The binder covered a surface formed mainly by strands and loops of a GIY-YIG nuclease family protein from Spirochaetales, where hydrophobic side chains lay among acidic and polar ones.

The target sequence, possibly a single domain of that protein, was: MDYGISVQEKGEAVHYSIRWSPLELAERWSINAKVPAVAGVYEIYWMDDHNHLRMLSVGQTHYGGLRSEIRRLTDPELITDTKTKKTLEEQEIWFRYCPSHSPEIMADVVWYFKKTYFPENPGVEHSGRYRKIYMNESAPDKLIWVP

The starting binder was an antibody Fv: VH: EVQLVQSGPELKKPGASVKVSCKASGYSFKELILNWVRQAPGQGLEWMGWIRAYRNKKTYADDFKGRFVFSLDTSVSTAYLQISSLKAEDTAVYYCERIFNYYNWGQGTLVTVSS VL: DIQVTQSPSSLSASVGDRVTITCITSTDIYKVLNWYQQKPGKVPKLLISGASFLLPGVPSRFSGSGSGTDFTLTISSLQPEDVATYYCLQAYGKPYTFGQGTKVEIK

Predicted complex (target, then binder):
Amino acid sequence: MDYGISVQEKGEAVHYSIRWSPLELAERWSINAKVPAVAGVYEIYWMDDHNHLRMLSVGQTHYGGLRSEIRRLTDPELITDTKTKKTLEEQEIWFRYCPSHSPEIMADVVWYFKKTYFPENPGVEHSGRYRKIYMNESAPDKLIWVP
Amino acid sequence: EVQLVQSGPELKKPGASVKVSCKASGYSFKELILNWVRQAPGQGLEWMGWIRAYRNKKTYADDFKGRFVFSLDTSVSTAYLQISSLKAEDTAVYYCERIFNYYNWGQGTLVTVSS
Amino acid sequence: DIQVTQSPSSLSASVGDRVTITCITSTDIYKVLNWYQQKPGKVPKLLISGASFLLPGVPSRFSGSGSGTDFTLTISSLQPEDVATYYCLQAYGKPYTFGQGTKVEIK
Repeated sequence: MDYGISVQEKGEAVHYSIRWSPLELAERWSINAKVPAVAGVYEIYWMDDHNHLRMLSVGQTHYGGLRSEIRRLTDPELITDTKTKKTLEEQEIWFRYCPSHSPEIMADVVWYFKKTYFPENPGVEHSGRYRKIYMNESAPDKLIWVP
Repeated sequence: EVQLVQSGPELKKPGASVKVSCKASGYSFKELILNWVRQAPGQGLEWMGWIRAYRNKKTYADDFKGRFVFSLDTSVSTAYLQISSLKAEDTAVYYCERIFNYYNWGQGTLVTVSS
Repeated sequence: DIQVTQSPSSLSASVGDRVTITCITSTDIYKVLNWYQQKPGKVPKLLISGASFLLPGVPSRFSGSGSGTDFTLTISSLQPEDVATYYCLQAYGKPYTFGQGTKVEIK
């Protein structure tokens, strides 16, 4: 399908429209079969006992590609943080992605979601091109965020 | 497109058992998460519990712990609701509803329990 | 258990009227509330998820709002095909809880 990020500049602001892939279970063969080996942004979630998705990771990948990065981030043997490793071992893990070839677009998008989900420690910078970044999401799945 | 097709109506006597099926088609069964919902005649909707195909995880509402059993058969992409020791108050339409990702309902299965 | 109080239990309105249905929960459920429509003799259909997200194919006259404990379904201009019973569902806590329903009729 046609997943991607479209851009509409309006003065000193930008309006991004991100079209996400469907949410999928993070299983090695599924990732290999379905995730393209291209640059893009991703979200990794775990599912709690009420069927709510909880954010584990949001980020971008350029050189390694979406397939390799999602595999790495969902493999508990490759994760050193003890809390994250335990979550990956014990919980249902879901992911979605959006291809993008633009490092600047990816930086802005990841910054936006990092500020939303990890406001105390976003750890990333936007591209610096715009005074204001607006985000419109489109996805087959509508996520209900629970703090 | 995901479709949920349920088994046909059942007429049972008190004390018997019934097994309602809900066949899922049009996507990967491993990702299926289903609510089971009951609606007695002329009454509202009542949540019974959910089942996840992934690792066969399930939860029952308190009123449905015991005689009500959710199960799956991955070889035929089908979920089941089994009700044992049927009582007259079990008379209802039983729905499966896919939740998460693609929301849709089965057509419902009327179970009638009468002497 | 999280209690869900839906009101009114029934209403009768004219075509074109604005219709409002409310659900109030006993605890904060953030935005984890769905609205369903069940037309007479039909299966339920999800209209709105997450308090305000309109499902594809649902007419734009339907809208949802609220968070926390107070939630509203609005039909901006009632149509004859909107005759149905409407239910909310809180899916924040176990057990998930339906409202008792609101039957909507045309005068």

All structures and effects on binding were computed, not measured. Numbering ran sequentially along each chain rather than by an antibody scheme. Binder residues are marked heavy-chain or light-chain, and all other residues belong to the target. Each mutant was built on, and compared with, the working design, meaning the best so far.

The first mutant combined heavy-chain K30V, at a salt bridge to Glu27, with heavy-chain Y54N, where the tyrosine lay against Leu25 and Glu92. The pair was predicted to be neutral for binding and was not kept. The valine only grazed the target, while the asparagine retained both neighbors and hydrogen-bonded to Glu92, perhaps offsetting the lost salt bridge.

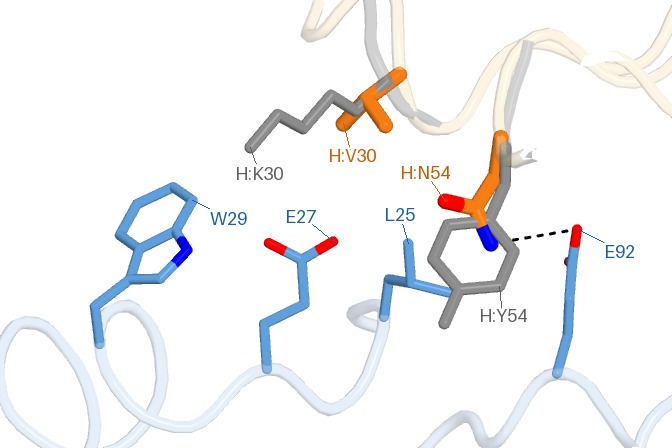
Heavy-chain K30V and Y54N are shown near Leu25, Glu27 and Glu92, with old side chains gray, new ones orange and target residues blue. In every panel, a dashed line is a polar contact in that particular model; the text goes by what most predictions agree on, which may be fewer bonds.

Heavy-chain N101Q, at a contact with Asp141, was paired with light-chain A91Y, whose backbone hydrogen-bonded to His52. This mutant was likely a better binder and became the working design. The glutamine hydrogen-bonded to Asp141 and the Leu23 backbone and touched Trp94, whereas the tyrosine simply kept the backbone bond. The longer amide may have bridged the two target loops better, although neither replacement was tested alone.

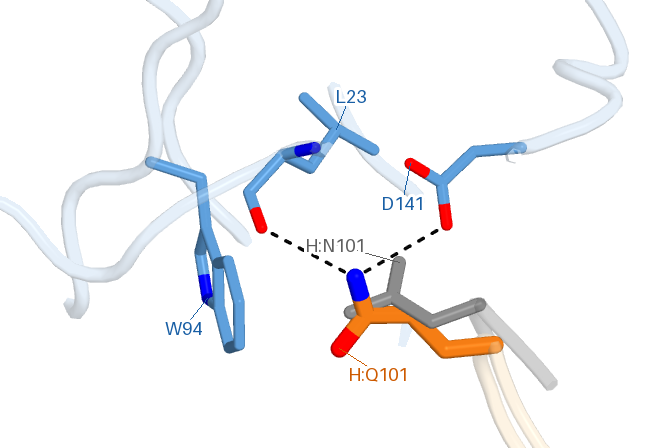
Heavy-chain N101Q is shown with Leu23, Trp94 and Asp141.

Heavy-chain Y54K altered a contact with Glu92, and light-chain Y96F removed a hydroxyl from a residue hydrogen-bonded to Asn51 and the His50 backbone. Predicted binding was essentially unchanged, and neither was retained. The lysine formed a salt bridge with Glu27, possibly compensating for the phenylalanine, which rested on His50 without either bond.

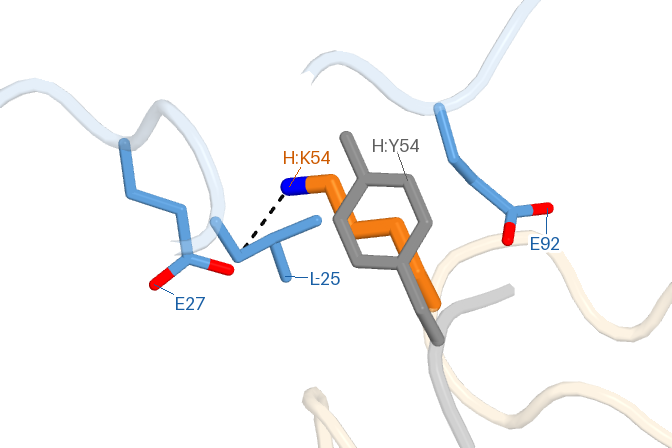
Heavy-chain Y54K is shown with Leu25, Glu27 and Glu92.

Light-chain V32F enlarged a residue touching His52, while light-chain K94N replaced one that lay against His50 and bonded to it through its backbone. Our calculations indicated that the pair favored complex formation, and both were carried forward. The phenylalanine spanned His52, Ile144 and Val146, and the asparagine stayed on His50 but now hydrogen-bonded to the Asp49 backbone. Fuller coverage of a hydrophobic patch plausibly contributed, as may the new bond.

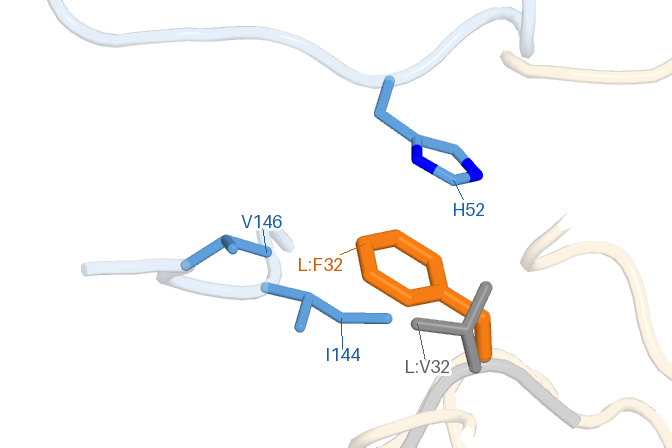
Light-chain V32F is shown with His52, Ile144 and Val146.

Heavy-chain I33G removed a side chain resting on Met47, and light-chain Y91N changed the residue whose backbone bonded to His52. Modelled affinity was lower, so the working design stood. The backbone bond survived, but the glycine made no lasting contact. Uncovering Met47 could have been costly, as could losing the tyrosine's bulk.

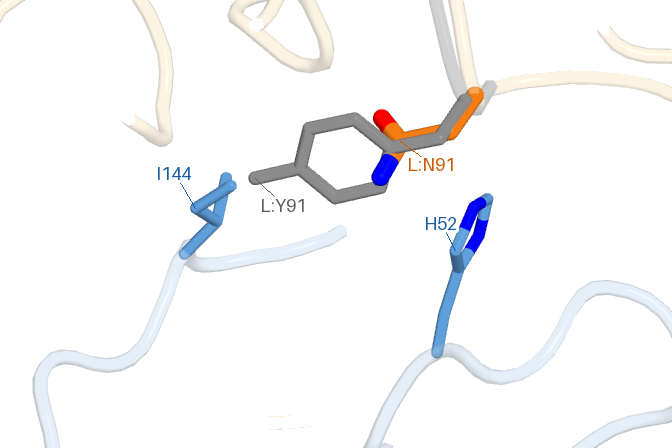
Light-chain Y91N is shown with His52 and Ile144.

Heavy-chain Q101K, at the residue bonded to Leu23 and Asp141, came with light-chain G93Y, at a glancing contact with His50. The combination was predicted to be neutral and was set aside. The lysine kept the Leu23 backbone bond and lay against Trp94 and Asp141, so another long hydrogen-bond donor apparently sufficed. The tyrosine added no real contact.

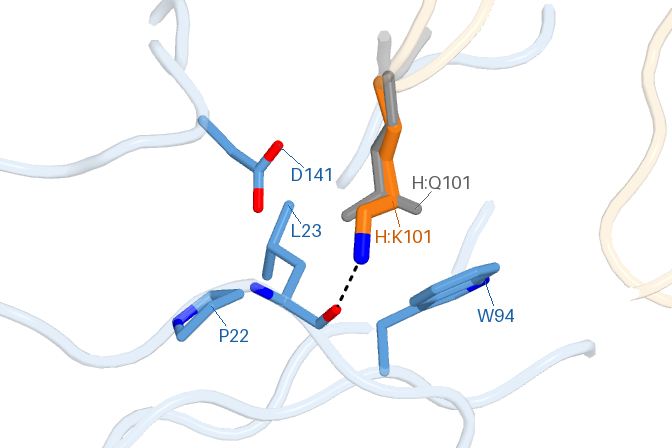
Heavy-chain Q101K is shown with Pro22, Leu23, Trp94 and Asp141.

Heavy-chain I33E placed a charge at the Met47 contact, and light-chain F32L shrank the residue spanning His52, Ile144 and Val146. This mutant was likely a much poorer binder and was dropped. The glutamate found no stable partner and the leucine reached only His52, suggesting that two hydrophobic contacts had been weakened at once.

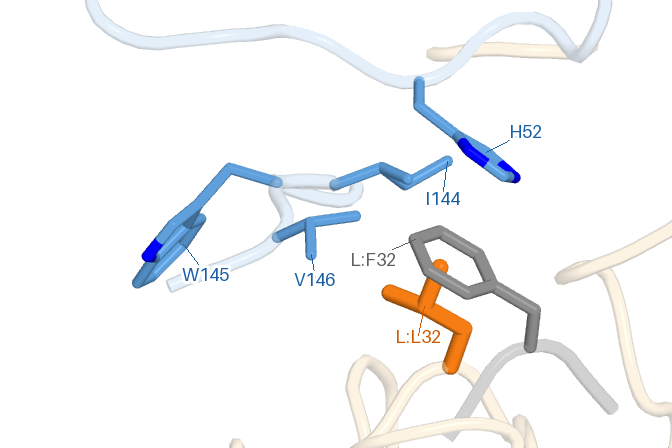
Light-chain F32L is shown with His52, Ile144, Trp145 and Val146.

Heavy-chain A53V and light-chain S52D both changed residues without persistent target contacts. The mutant was computed to bind more strongly and became the working design. The valine remained out of contact, and the aspartate only brushed Lys142. Elsewhere, heavy-chain Tyr54 gained a hydrogen bond to Glu27, while heavy-chain Gln101 met Pro22 and lost its bond to Asp141. Charge attraction or a subtle loop adjustment was possible, but the direct contacts did not explain the gain.

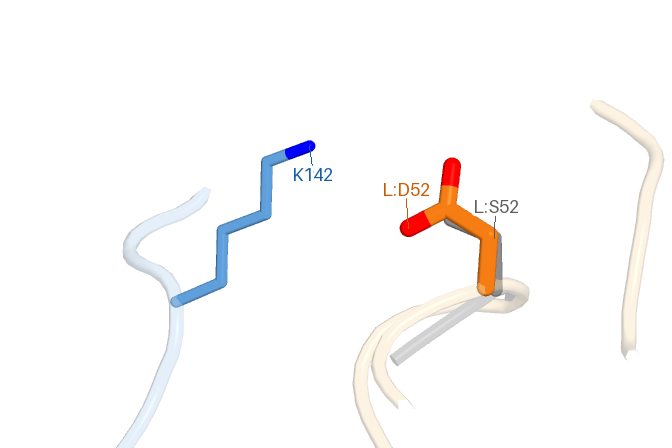
Light-chain S52D is shown with Lys142.

Heavy-chain Q101E acidified the residue now lying against Pro22, Leu23 and Pro140, and light-chain N94L replaced the amide bonded to the Asp49 backbone. Our calculations indicated that the pair disfavored complex formation, and it was not adopted. The glutamate preserved the glutamine's contacts, but the leucine kept only His50. The missing bond, or a negative charge near Asp141, may have been responsible.

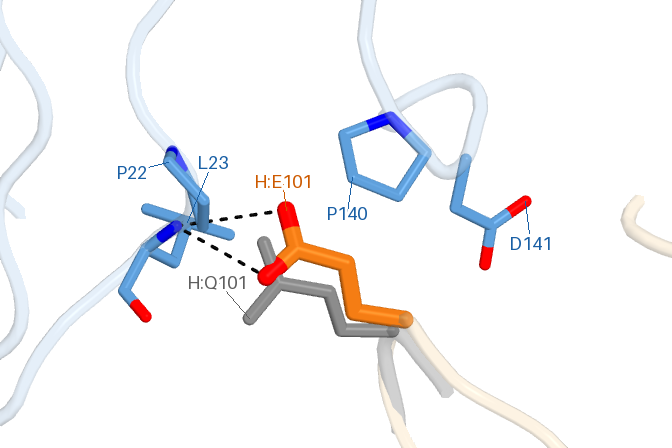
Heavy-chain Q101E is shown with Pro22, Leu23, Pro140 and Asp141.

Light-chain F32Y added a hydroxyl to the ring over His52, Ile144 and Val146, while light-chain Y91D changed the backbone partner of His52. Predicted affinity fell, and both were discarded. Local contacts did not account for this, since all persisted and the new tyrosine even hydrogen-bonded to the Ile144 backbone. However, heavy-chain bonds to Leu25 and Glu27 disappeared, hinting at a less favorable overall fit.

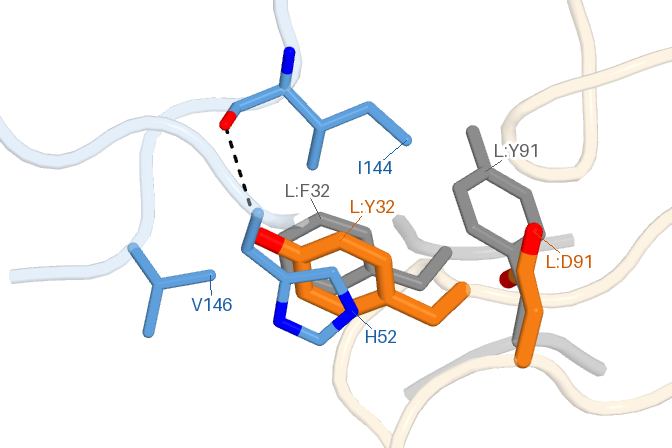
Light-chain F32Y and Y91D are shown with His52, Ile144 and Val146.

Light-chain F32W enlarged the same ring, and light-chain Y96E replaced the tyrosine bonded to His50 and Asn51. The pair was predicted to be highly detrimental and was rejected. The binder shifted on the target, leaving the tryptophan touching only His52 and the glutamate disengaged. The indole may have fitted poorly, or the carboxylate may have been unwelcome near the Asp48–Asp49 turn.

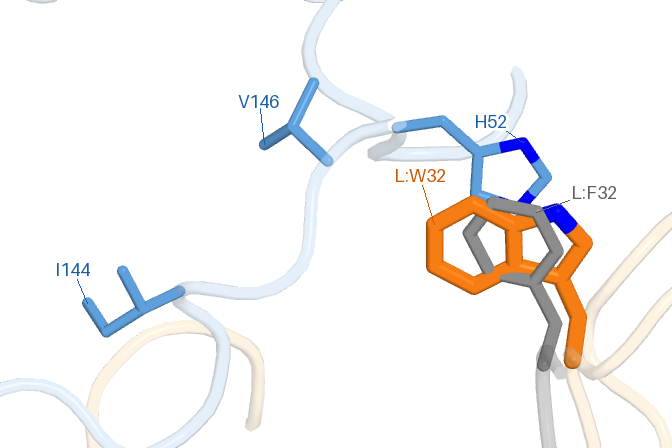
Light-chain F32W is shown with His52, Ile144 and Val146.

Heavy-chain Q101V, at the contact with Pro22, Leu23 and Pro140, accompanied light-chain Y92N, where the tyrosine merely skimmed His50 and His52. The result was likely a far poorer binder, leaving the working design unchanged. The valine touched only Asp141 and, being short and nonpolar, lost the Leu23 backbone bond. The asparagine stayed peripheral, although an indirect cost could not be excluded.

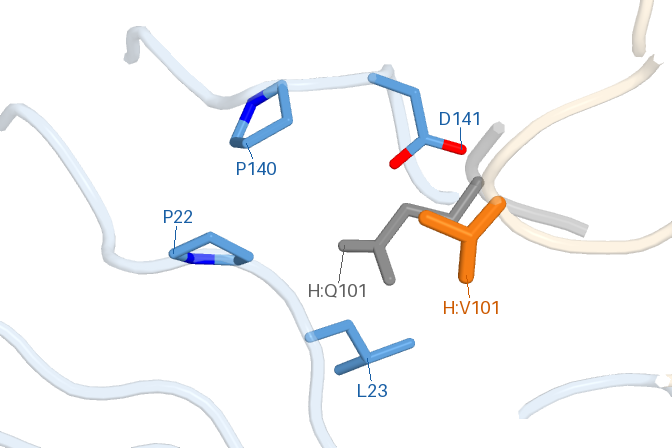
Heavy-chain Q101V is shown with Pro22, Leu23, Pro140 and Asp141.

Heavy-chain Y54H changed a contact with Leu25, Glu27 and Glu92, while heavy-chain F100W enlarged a ring nestled among Leu23, Met47, Leu53 and Trp94. Computed binding was much weaker, and neither was kept. The histidine lost Glu27, and the tryptophan made no consistent contact. Because asparagine and lysine had been tolerated at the former position in earlier pairs, the likelier cause was an indole too large for the hydrophobic site.

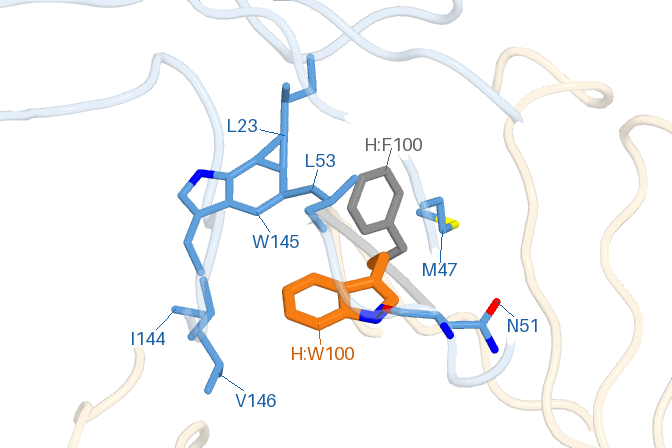
Heavy-chain F100W is shown with target residues including Leu23, Met47 and Leu53.

Light-chain Y30E, at a contact with Val146, was combined with light-chain F32Y, again over His52, Ile144 and Val146. Our calculations indicated that this disfavored complex formation, so the working design was retained. The glutamate left the interface, and the new tyrosine touched His52 and Trp145 instead of Ile144 and Val146. Reduced aromatic cover of this hydrophobic stretch probably contributed.

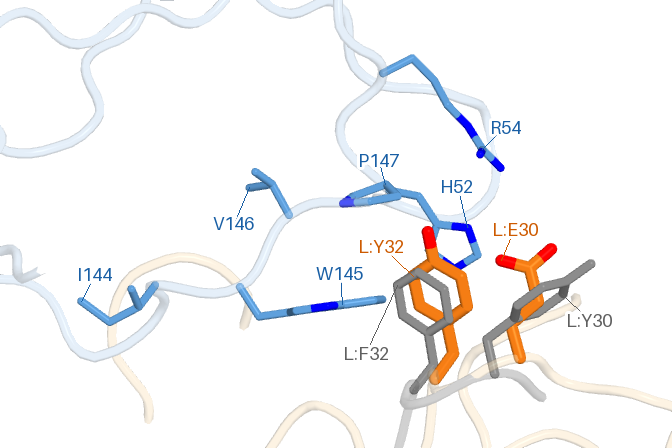
Light-chain Y30E and F32Y are shown with His52 and the segment from Ile144 to Pro147.

Heavy-chain R52L replaced an arginine that lay on Met47, hydrogen-bonded to Asn51 and the Asp48 backbone, and formed a salt bridge with Glu92. It was paired with light-chain Y92N, at the faint contact with His50 and His52. Modelled affinity was far lower, and the mutant was dropped. The leucine merely touched Glu92, and the asparagine remained marginal. Loss of the arginine's polar network was the simplest explanation, although both mutants containing Y92N had fared very poorly.

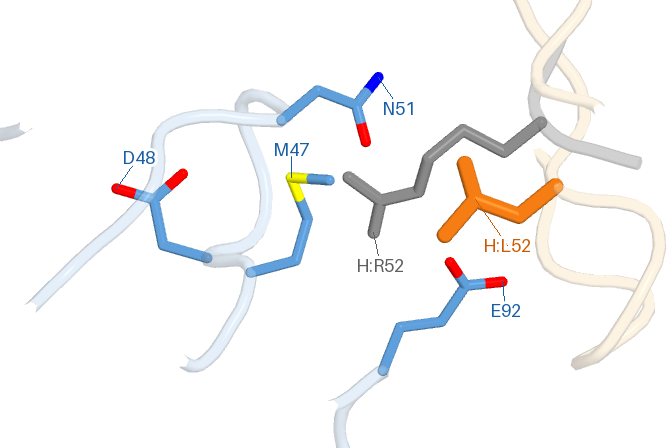
Heavy-chain R52L is shown with Met47, Asp48, Asn51 and Glu92.

The best design overall carried heavy-chain A53V and N101Q with light-chain V32F, S52D, A91Y and K94N. It was predicted to bind far better than the starting Fv, with a confidently modelled interface.

Its sequence was: VH: EVQLVQSGPELKKPGASVKVSCKASGYSFKELILNWVRQAPGQGLEWMGWIRVYRNKKTYADDFKGRFVFSLDTSVSTAYLQISSLKAEDTAVYYCERIFQYYNWGQGTLVTVSS VL: DIQVTQSPSSLSASVGDRVTITCITSTDIYKFLNWYQQKPGKVPKLLISGADFLLPGVPSRFSGSGSGTDFTLTISSLQPEDVATYYCLQYYGNPYTFGQGTKVEIK

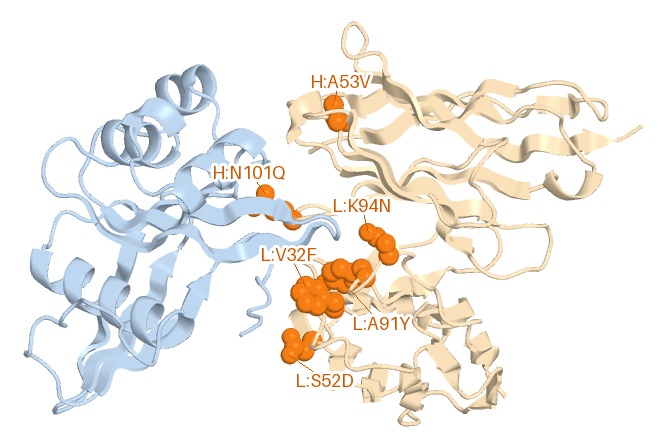
The final complex is shown with the target pale blue, the binder pale orange and side chains that differ from the start as orange spheres.

Although paired replacements left individual contributions uncertain, the predictions favored hydrophobic side chains of matched size: heavy-chain Phe100 among Leu23, Met47, Leu53 and Trp94, heavy-chain Ile33 on Met47, and light-chain Tyr30 and Phe32 along the Ile144–Val146 stretch. Around these, they favored heavy-chain Arg52 against Glu92 and Asn51, a long donor such as glutamine or lysine at heavy-chain 101 for the Leu23 backbone, and light-chain Tyr91, Asn94 and Tyr96 along Asp49–His52. Heavy-chain positions 30 and 54 and light-chain position 93 appeared more permissive. The predictions argued against tryptophan at either phenylalanine, leucine or tyrosine at light-chain 32, and shortening heavy-chain Arg52, heavy-chain Gln101 or possibly light-chain Tyr92. Every mutant that put an acid at an established contact on this already acidic surface was predicted to bind less well, and the only added acid to be retained lay at the rim, near Lys142.